Scientist: The target is a glutaredoxin domain-containing protein from Methylophaga: MGRLLIILGLFIGLSQLNLVQDVVNPPRDFSTLKYEPVVLYSTSWCGYCAKTRRFFERNKINYVEYDIEKSATAKREYDNLGGGGVPLVLVDRQLVRGYNPSLVVQFLDEFAAKTKQQAS

The starting binder is an antibody Fv: VH: QVQLVQSGGEVKKPGASVKVSCKASGYTFTDHYNSWVRQAPGQGLEWMGWIFVPIGQTNYEQKFQGRVTMTTDTSTGTAYMELRSLTSDDTAVYYCARENFGDSEDDFYFALDVWGQGTTVTVSS VL: DIQLTQSPDSLAVSLGERATINCKSSQSLYYSSTNKNDLAWYQQKPGQPPKLLIYWASTRASGVPDRFSGSGSGTDFTLTISSLQAEDVAVYYCQQTSKLPFTFGGGTKVDIK

The predicted pose of the binder on its target:
Amino acid sequence: MGRLLIILGLFIGLSQLNLVQDVVNPPRDFSTLKYEPVVLYSTSWCGYCAKTRRFFERNKINYVEYDIEKSATAKREYDNLGGGGVPLVLVDRQLVRGYNPSLVVQFLDEFAAKTKQQAS
Amino acid sequence: QVQLVQSGGEVKKPGASVKVSCKASGYTFTDHYNSWVRQAPGQGLEWMGWIFVPIGQTNYEQKFQGRVTMTTDTSTGTAYMELRSLTSDDTAVYYCARENFGDSEDDFYFALDVWGQGTTVTVSS
Amino acid sequence: DIQLTQSPDSLAVSLGERATINCKSSQSLYYSSTNKNDLAWYQQKPGQPPKLLIYWASTRASGVPDRFSGSGSGTDFTLTISSLQAEDVAVYYCQQTSKLPFTFGGGTKVDIK
Repeated sequence: MGRLLIILGLFIGLSQLNLVQDVVNPPRDFSTLKYEPVVLYSTSWCGYCAKTRRFFERNKINYVEYDIEKSATAKREYDNLGGGGVPLVLVDRQLVRGYNPSLVVQFLDEFAAKTKQQAS
Repeated sequence: QVQLVQSGGEVKKPGASVKVSCKASGYTFTDHYNSWVRQAPGQGLEWMGWIFVPIGQTNYEQKFQGRVTMTTDTSTGTAYMELRSLTSDDTAVYYCARENFGDSEDDFYFALDVWGQGTTVTVSS
Repeated sequence: DIQLTQSPDSLAVSLGERATINCKSSQSLYYSSTNKNDLAWYQQKPGQPPKLLIYWASTRASGVPDRFSGSGSGTDFTLTISSLQAEDVAVYYCQQTSKLPFTFGGGTKVDIK
């Protein structure tokens, strides 16, 4: 009940339509975010990881990458997130499994909106 | 039967705008970049910019920043490029092209592998 | 911005002879995540749109004849036509897709001698 009411509150706050329109109209520039909310768990040989890195770079999305074969700490974090294959992406602690640009951008837009509200 | 079919040629006066359409068929339009390249008479190829169709993100070459808008209509599989404040220096053939960024791990070689036929835009008084 | 310099600007080659076109990049085009160089070669015949020949510096696109080959790595790249045919008369362009903006070389016109 509380989580549903919070979700409905976010939709009822549809004065956020201005935020959606702002995102649709001007080109996005994620390089100006105040901190880097994106974490990538990967391997060096993974083709979809390479595709995900390229997506981040070409869209100016800053990220921190952990190679789960090169870091035991990264492997444990990956396993604690449920594993299930690479790439595994966190955007502001929200999980994105596999190569999924639309969901990454959705979560980045939500993060940017939260940051803008706190700064005002 | 992968193809890009562009709108017909146009004659414009200085100061006007032009909007070129590019209809995609035979592939998943929403998996790729759509790029625009122009070629002035007797000159080489000039990259103008692109749109990453899955998310609508654009990047424009600096000289076109502020005068170009690239958009898509994913329901029809059509890309658009609008160039405003035309001058005679904008007389060129305008090409749309697919930059390969497909849905497999081996299918993102970032080259313009499908080209439209070109749209001639002539800007004259 | 990455500058691509093609050489020569034009060349004339006898039928059946080798044509060699160079492209030099101001920055490395090697991308370690794929172990590929983000360089493509295009052919443009008179009155036609460009056509992709080579991607990743050395990988031939589908349907491109074996006489076309690409080589090189980092900053120095070569397109070779091993036995020039009449239908190969065209302007050839290199393009880098490593870093925005995705610049083209100036082109090399190939004619029959």

Where do they meet?

Colleague: On a mostly helical surface, where target Lys51, Arg54 and Arg58 form a basic patch beside hydrophobic Phe55 and Pro101. Binder residues carry HC or LC, for heavy or light chain; unlabelled residues are the target's, and numbering is sequential along each chain. HC Glu99 forms a salt bridge with Arg58, and LC Asp38 with Arg54. All structures and binding effects here are predictions, not experimental findings.

Scientist: Is the HC p.Phe110Pro candidate worse at binding than the starting design?

Colleague: No, it is predicted to be better, and becomes the parent for further replacements. In CDR-H3, phenylalanine lies against Arg54 and Arg58, whereas proline only grazes them. HC Trp50 also leaves Arg58, while HC Pro54 gains a backbone hydrogen bond to Ser102. The contacts hardly explain the gain; proline may stiffen the loop.

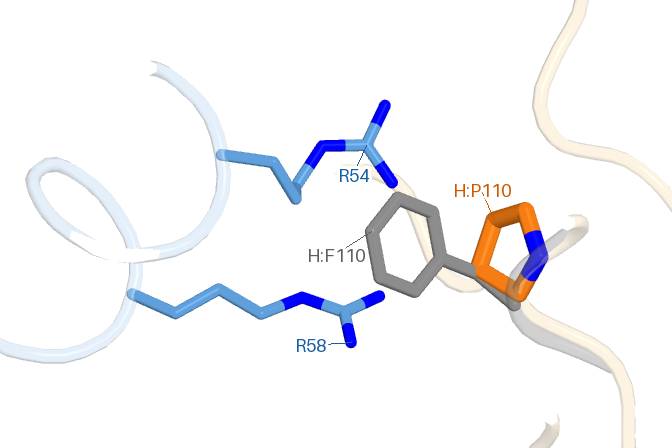
HC p.Phe110Pro, with the old side chain gray, the new one orange, and target Arg54 and Arg58 blue. Dashes in these pictures mark polar contacts in a single prediction; the text counts only contacts that most of the models share.

Scientist: What is the expected outcome of HC p.Tyr33Leu?

Colleague: Probably greatly diminished binding, so the parent stays. The CDR-H1 tyrosine rests against Arg58, but with leucine no reliable binding arrangement emerges. A flat ring may support arginine's guanidinium group in a way a branched side chain cannot.

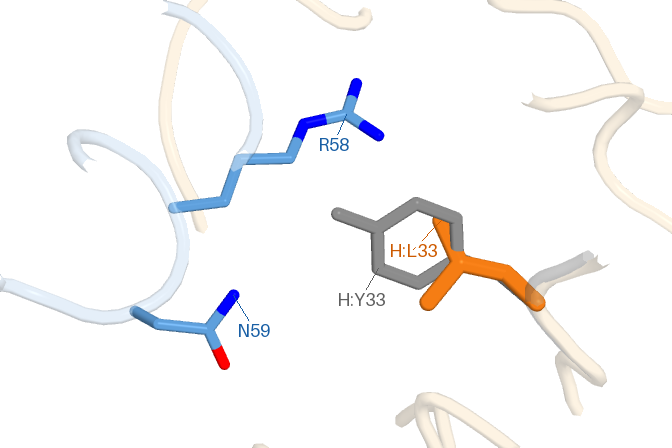
HC p.Tyr33Leu laid onto the parent's pose, with target Arg58 and Asn59.

Scientist: Is HC p.Glu105Pro/LC p.Leu100Glu likely to make the binder stickier?

Colleague: Yes, it is predicted to be stickier, and both replacements carry forward. HC Pro105 covers Gly47 and Tyr48 as glutamate does, and LC Glu100, in CDR-L3, skims Arg58 as leucine does. HC Trp50 regains Arg58 and HC Gln57 meets Asn59, while backbone hydrogen bonds from HC Pro54 to Ser102 and LC Thr97 to Arg58 disappear. Loop rigidity or negative charge near Arg58 could help, but their contributions cannot be separated.

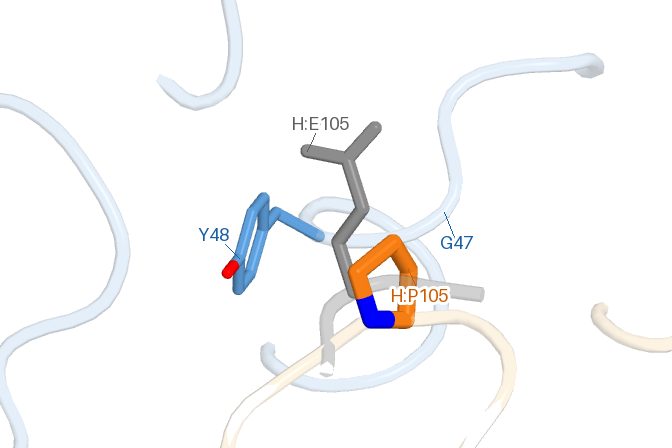
HC p.Glu105Pro beside target Gly47 and Tyr48.

Scientist: Is HC p.Tyr33Met/LC p.Thr97Ser worse at binding than the parent?

Colleague: Yes, it is computed to be far worse, and is dropped. Methionine still reaches Arg58, and serine trades a faint contact with Arg54 for one with Arg58. However, the binder shifts. HC Phe101 exchanges Tyr99 for Arg58 and LC Glu100 pairs with Lys60, while backbone hydrogen bonds from HC Ile55 to Arg28 and HC Asp103 to Tyr48 break. Losing the ring is a plausible cause, given the leucine result, though serine may contribute.

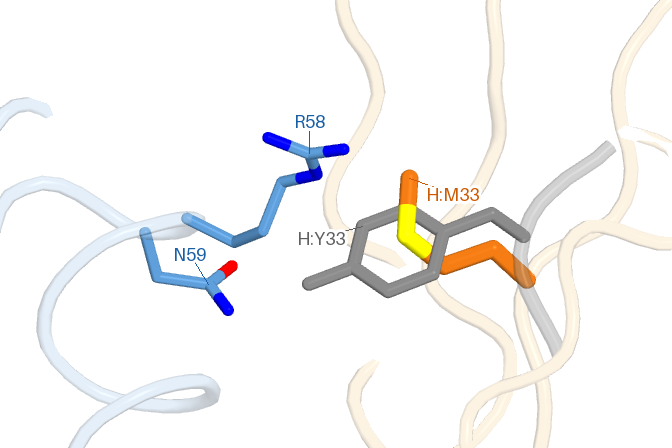
HC p.Tyr33Met beside target Arg58 and Asn59.

Scientist: What is expected from LC p.Glu100Ala?

Colleague: Diminished binding is predicted, so glutamate stays. Its light touch on Arg58 gives way to no lasting contact, although LC Thr97 recovers its backbone bond to that arginine. This suggests the negative charge helps near the basic patch even without close pairing.

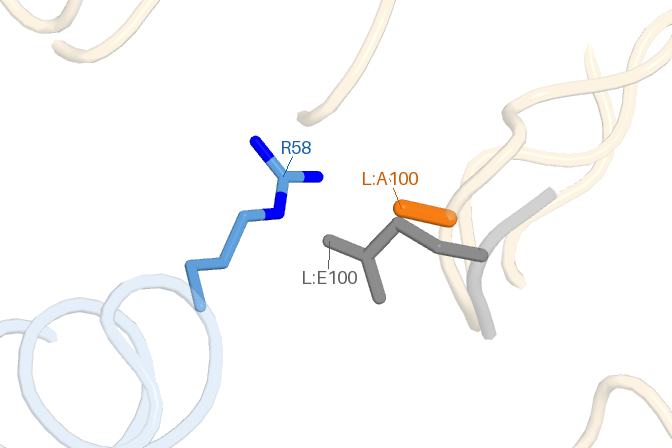
LC p.Glu100Ala with target Arg58.

Scientist: Is HC p.Phe52Tyr/HC p.Phe101Trp likely to make the binder stickier?

Colleague: Yes, it is modelled as stickier, and becomes the parent. In CDR-H2, tyrosine keeps the ring contacts with Phe55 and Pro101 and adds a hydrogen bond to Tyr99. In CDR-H3, tryptophan keeps the backbone bond to Lys51 and the packing against Lys51, Arg54, Phe55 and Tyr99, and extends to Arg58. LC Ser33 also gains a hydrogen bond to Arg53. Either the added hydroxyl or the larger ring could be responsible, or both.

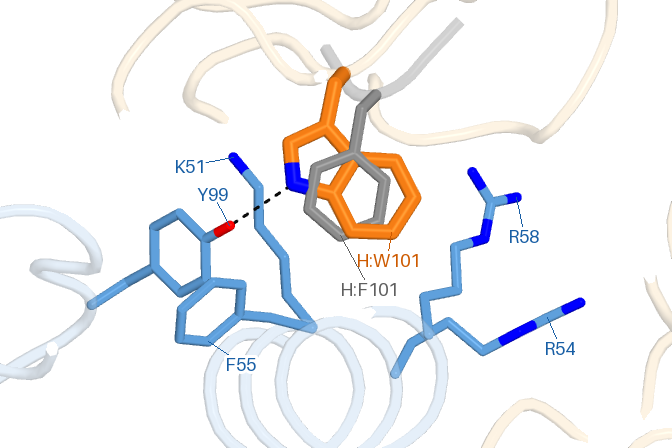
HC p.Phe101Trp among target Lys51, Arg54, Phe55, Arg58 and Tyr99.

Scientist: Does HC p.Gln57Arg bind worse than the parent?

Colleague: No, it is predicted to be equivalent, and is not kept. Both residues hydrogen-bond to the Arg28 backbone, while packing moves from Arg28 to Asn59. LC Glu100 gains a salt bridge with Arg58, but LC Ser33 loses its bond to Arg53, perhaps an even trade.

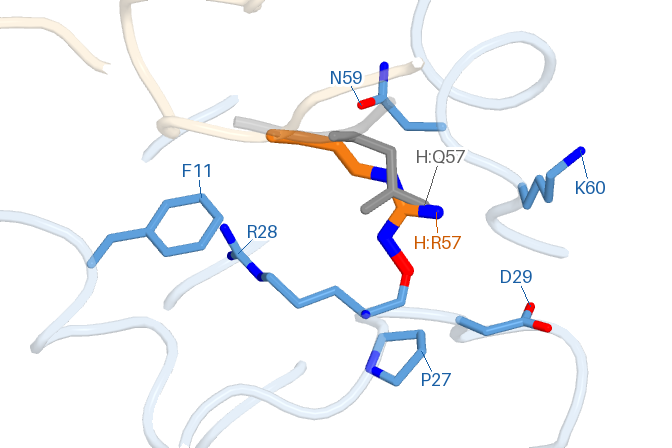
HC p.Gln57Arg with target residues including Pro27, Arg28 and Asn59.

Scientist: What is the expected outcome of LC p.Thr97Tyr?

Colleague: Probably unchanged binding, so the parent stands. Threonine only brushes Arg54 and Arg58, whereas tyrosine makes a backbone hydrogen bond to Arg54. HC Pro110 settles against both arginines and LC Glu100 pairs with Arg58, but HC Trp101 loses its packing against Tyr99. Extra contacts need not bring a net gain.

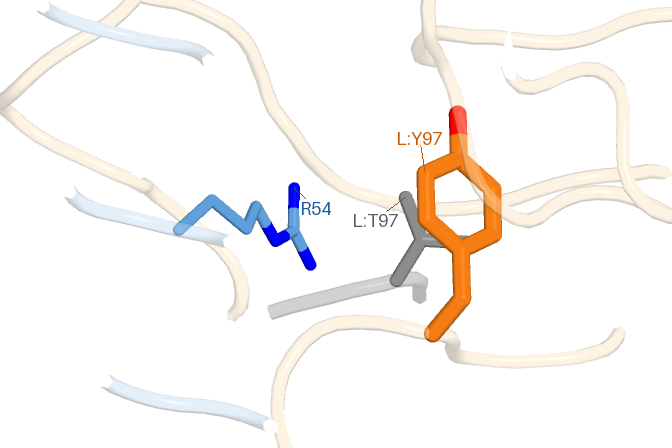
LC p.Thr97Tyr beside target Arg54.

Scientist: Is HC p.Pro54Ile/LC p.Thr97Tyr likely to make the binder stickier?

Colleague: Yes, stickier by prediction, and both are kept. In CDR-H2, proline scarcely reaches Pro101 and Ser102, while isoleucine sits against Pro101. The tyrosine brings the same contact changes as before. Since it is neutral alone, isoleucine appears to make the difference, at least alongside it, probably by covering more hydrophobic surface.

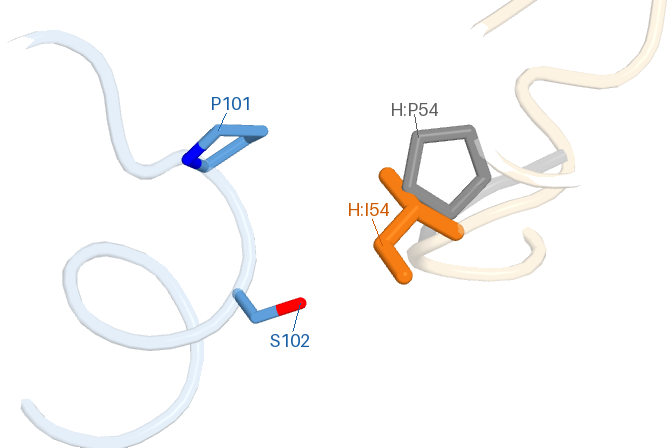
HC p.Pro54Ile beside target Pro101 and Ser102.

Scientist: Is LC p.Tyr97Gln worse at binding than this parent?

Colleague: Yes, it is predicted to be worse, so tyrosine stays. The backbone bond to Arg54 survives, but HC Pro110 loses its packing against both arginines. The ring may brace CDR-H3, though that is an incomplete explanation: threonine also lacks that packing and matches tyrosine in the earlier parent.

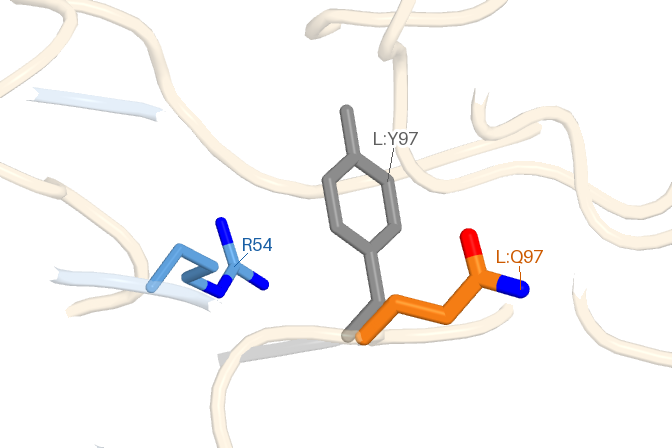
LC p.Tyr97Gln beside target Arg54.

Scientist: What is expected from HC p.Tyr33Arg/HC p.Asp103Gln?

Colleague: Greatly diminished binding is predicted, and neither is kept. In the parent, HC Tyr33 supports Arg58 and hydrogen-bonds to Asn59, while HC Asp103 hydrogen-bonds to Tyr48. The candidate cannot be placed on the target with confidence, so its contacts are unknown. Arginine might repel Arg58, but the missing ring is what all three candidates altered at HC position 33 share. The glutamine's part is unresolved.

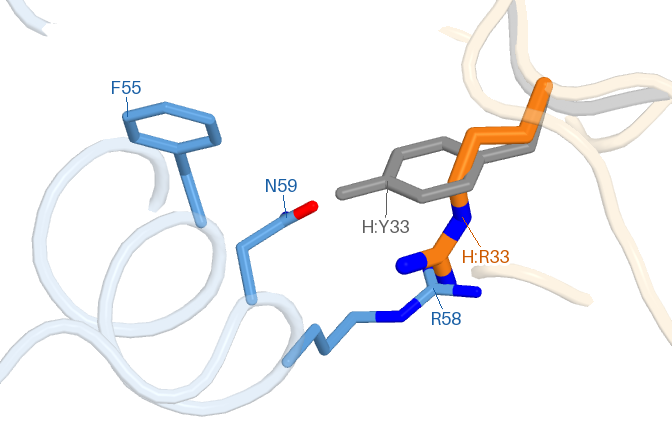
HC p.Tyr33Arg laid onto the parent's pose, with target Phe55, Arg58 and Asn59.

Scientist: Is HC p.Thr58Leu likely to make the binder stickier?

Colleague: No, it is modelled as less sticky, and is set aside. Leucine presses against Pro27, which threonine only grazes, but HC Trp50 loses Arg58, and HC Tyr52 and HC Ile54 lose Pro101. A gain at the edge seems to draw CDR-H2 away from more useful contacts.

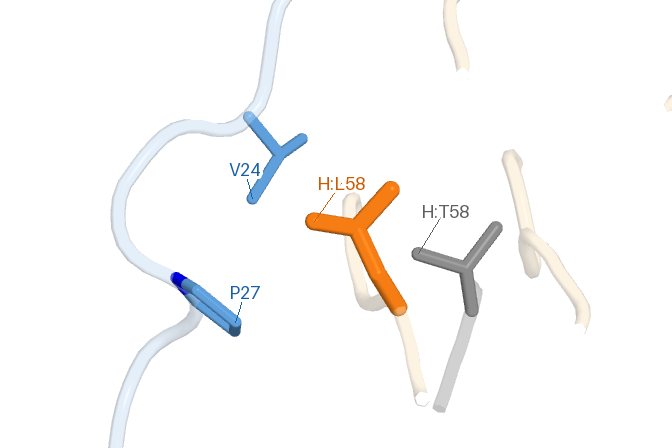
HC p.Thr58Leu with target Val24 and Pro27.

Scientist: Does HC p.Tyr52Val/LC p.Phe102Trp bind worse than the parent?

Colleague: Yes, far worse in the predictions, so the parent remains. Valine gives up tyrosine's packing against Phe55 and Pro101 and its bond to Tyr99, merely brushing Phe55 and Asn59. HC Ile54 and HC Ile55 lose Pro101 too, and LC Ser33 loses its bond to Arg53. Tryptophan meets Arg58 as phenylalanine does. The contacts point toward the small valine, although neither replacement is isolated.

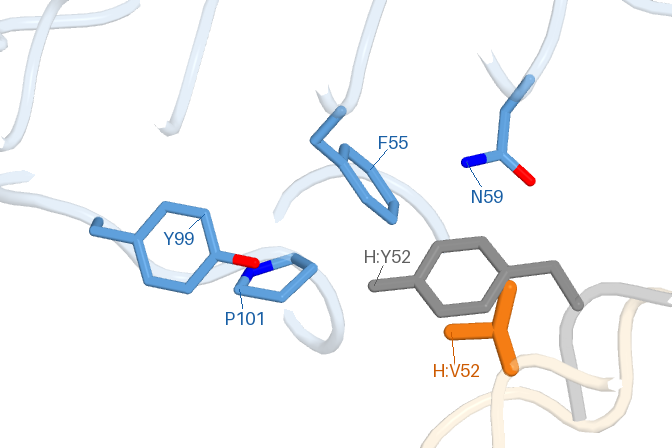
HC p.Tyr52Val among target Phe55, Asn59, Tyr99 and Pro101.

Scientist: What is the expected outcome of HC p.Asp106Tyr/LC p.Ser98Leu?

Colleague: Probably unchanged binding, and neither carries forward. Tyrosine reaches Gly47, where aspartate has no lasting contact, and leucine makes a backbone hydrogen bond to Arg54, which serine only skims. These additions may be too minor to matter, or may carry offsetting costs.

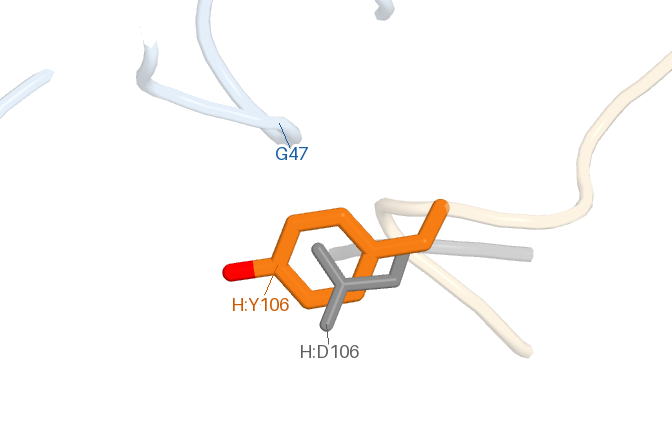
HC p.Asp106Tyr beside target Gly47.

Scientist: Which design comes out best overall?

Colleague: The one carrying HC p.Phe52Tyr/p.Pro54Ile/p.Phe101Trp/p.Glu105Pro/p.Phe110Pro and LC p.Thr97Tyr/p.Leu100Glu. It is predicted to bind far better than the start, with a confidently modelled interface. Its sequence is: VH: QVQLVQSGGEVKKPGASVKVSCKASGYTFTDHYNSWVRQAPGQGLEWMGWIYVIIGQTNYEQKFQGRVTMTTDTSTGTAYMELRSLTSDDTAVYYCARENWGDSPDDFYPALDVWGQGTTVTVSS VL: DIQLTQSPDSLAVSLGERATINCKSSQSLYYSSTNKNDLAWYQQKPGQPPKLLIYWASTRASGVPDRFSGSGSGTDFTLTISSLQAEDVAVYYCQQYSKEPFTFGGGTKVDIK

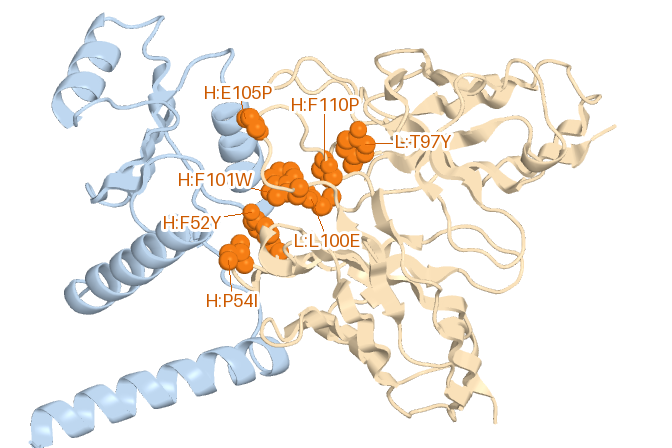
The final complex, with the target pale blue, the binder pale orange, and side chains differing from the start as orange spheres.

Scientist: So what does this target want from a binder?

Colleague: The predictions favor acids and aromatic rings around its arginines. LC Asp38 pairs with Arg54, and HC Glu99 and LC Glu100 with Arg58, which also rests against HC Tyr33, HC Trp50 and LC Phe102. Over Phe55, Tyr99 and Pro101, they favor hydrogen-bonding aromatics, HC Tyr52 and HC Trp101, flanked by hydrophobic HC Ile54 and HC Ile55. Proline suits HC position 110 and is at least tolerated at HC position 105.

They argue against removing the ring at HC position 33, and probably 52, stripping the charge from LC Glu100, or putting glutamine at LC position 97. Added contact at the rim seems to offer little, especially when it costs the CDR-H2 packing against Pro101.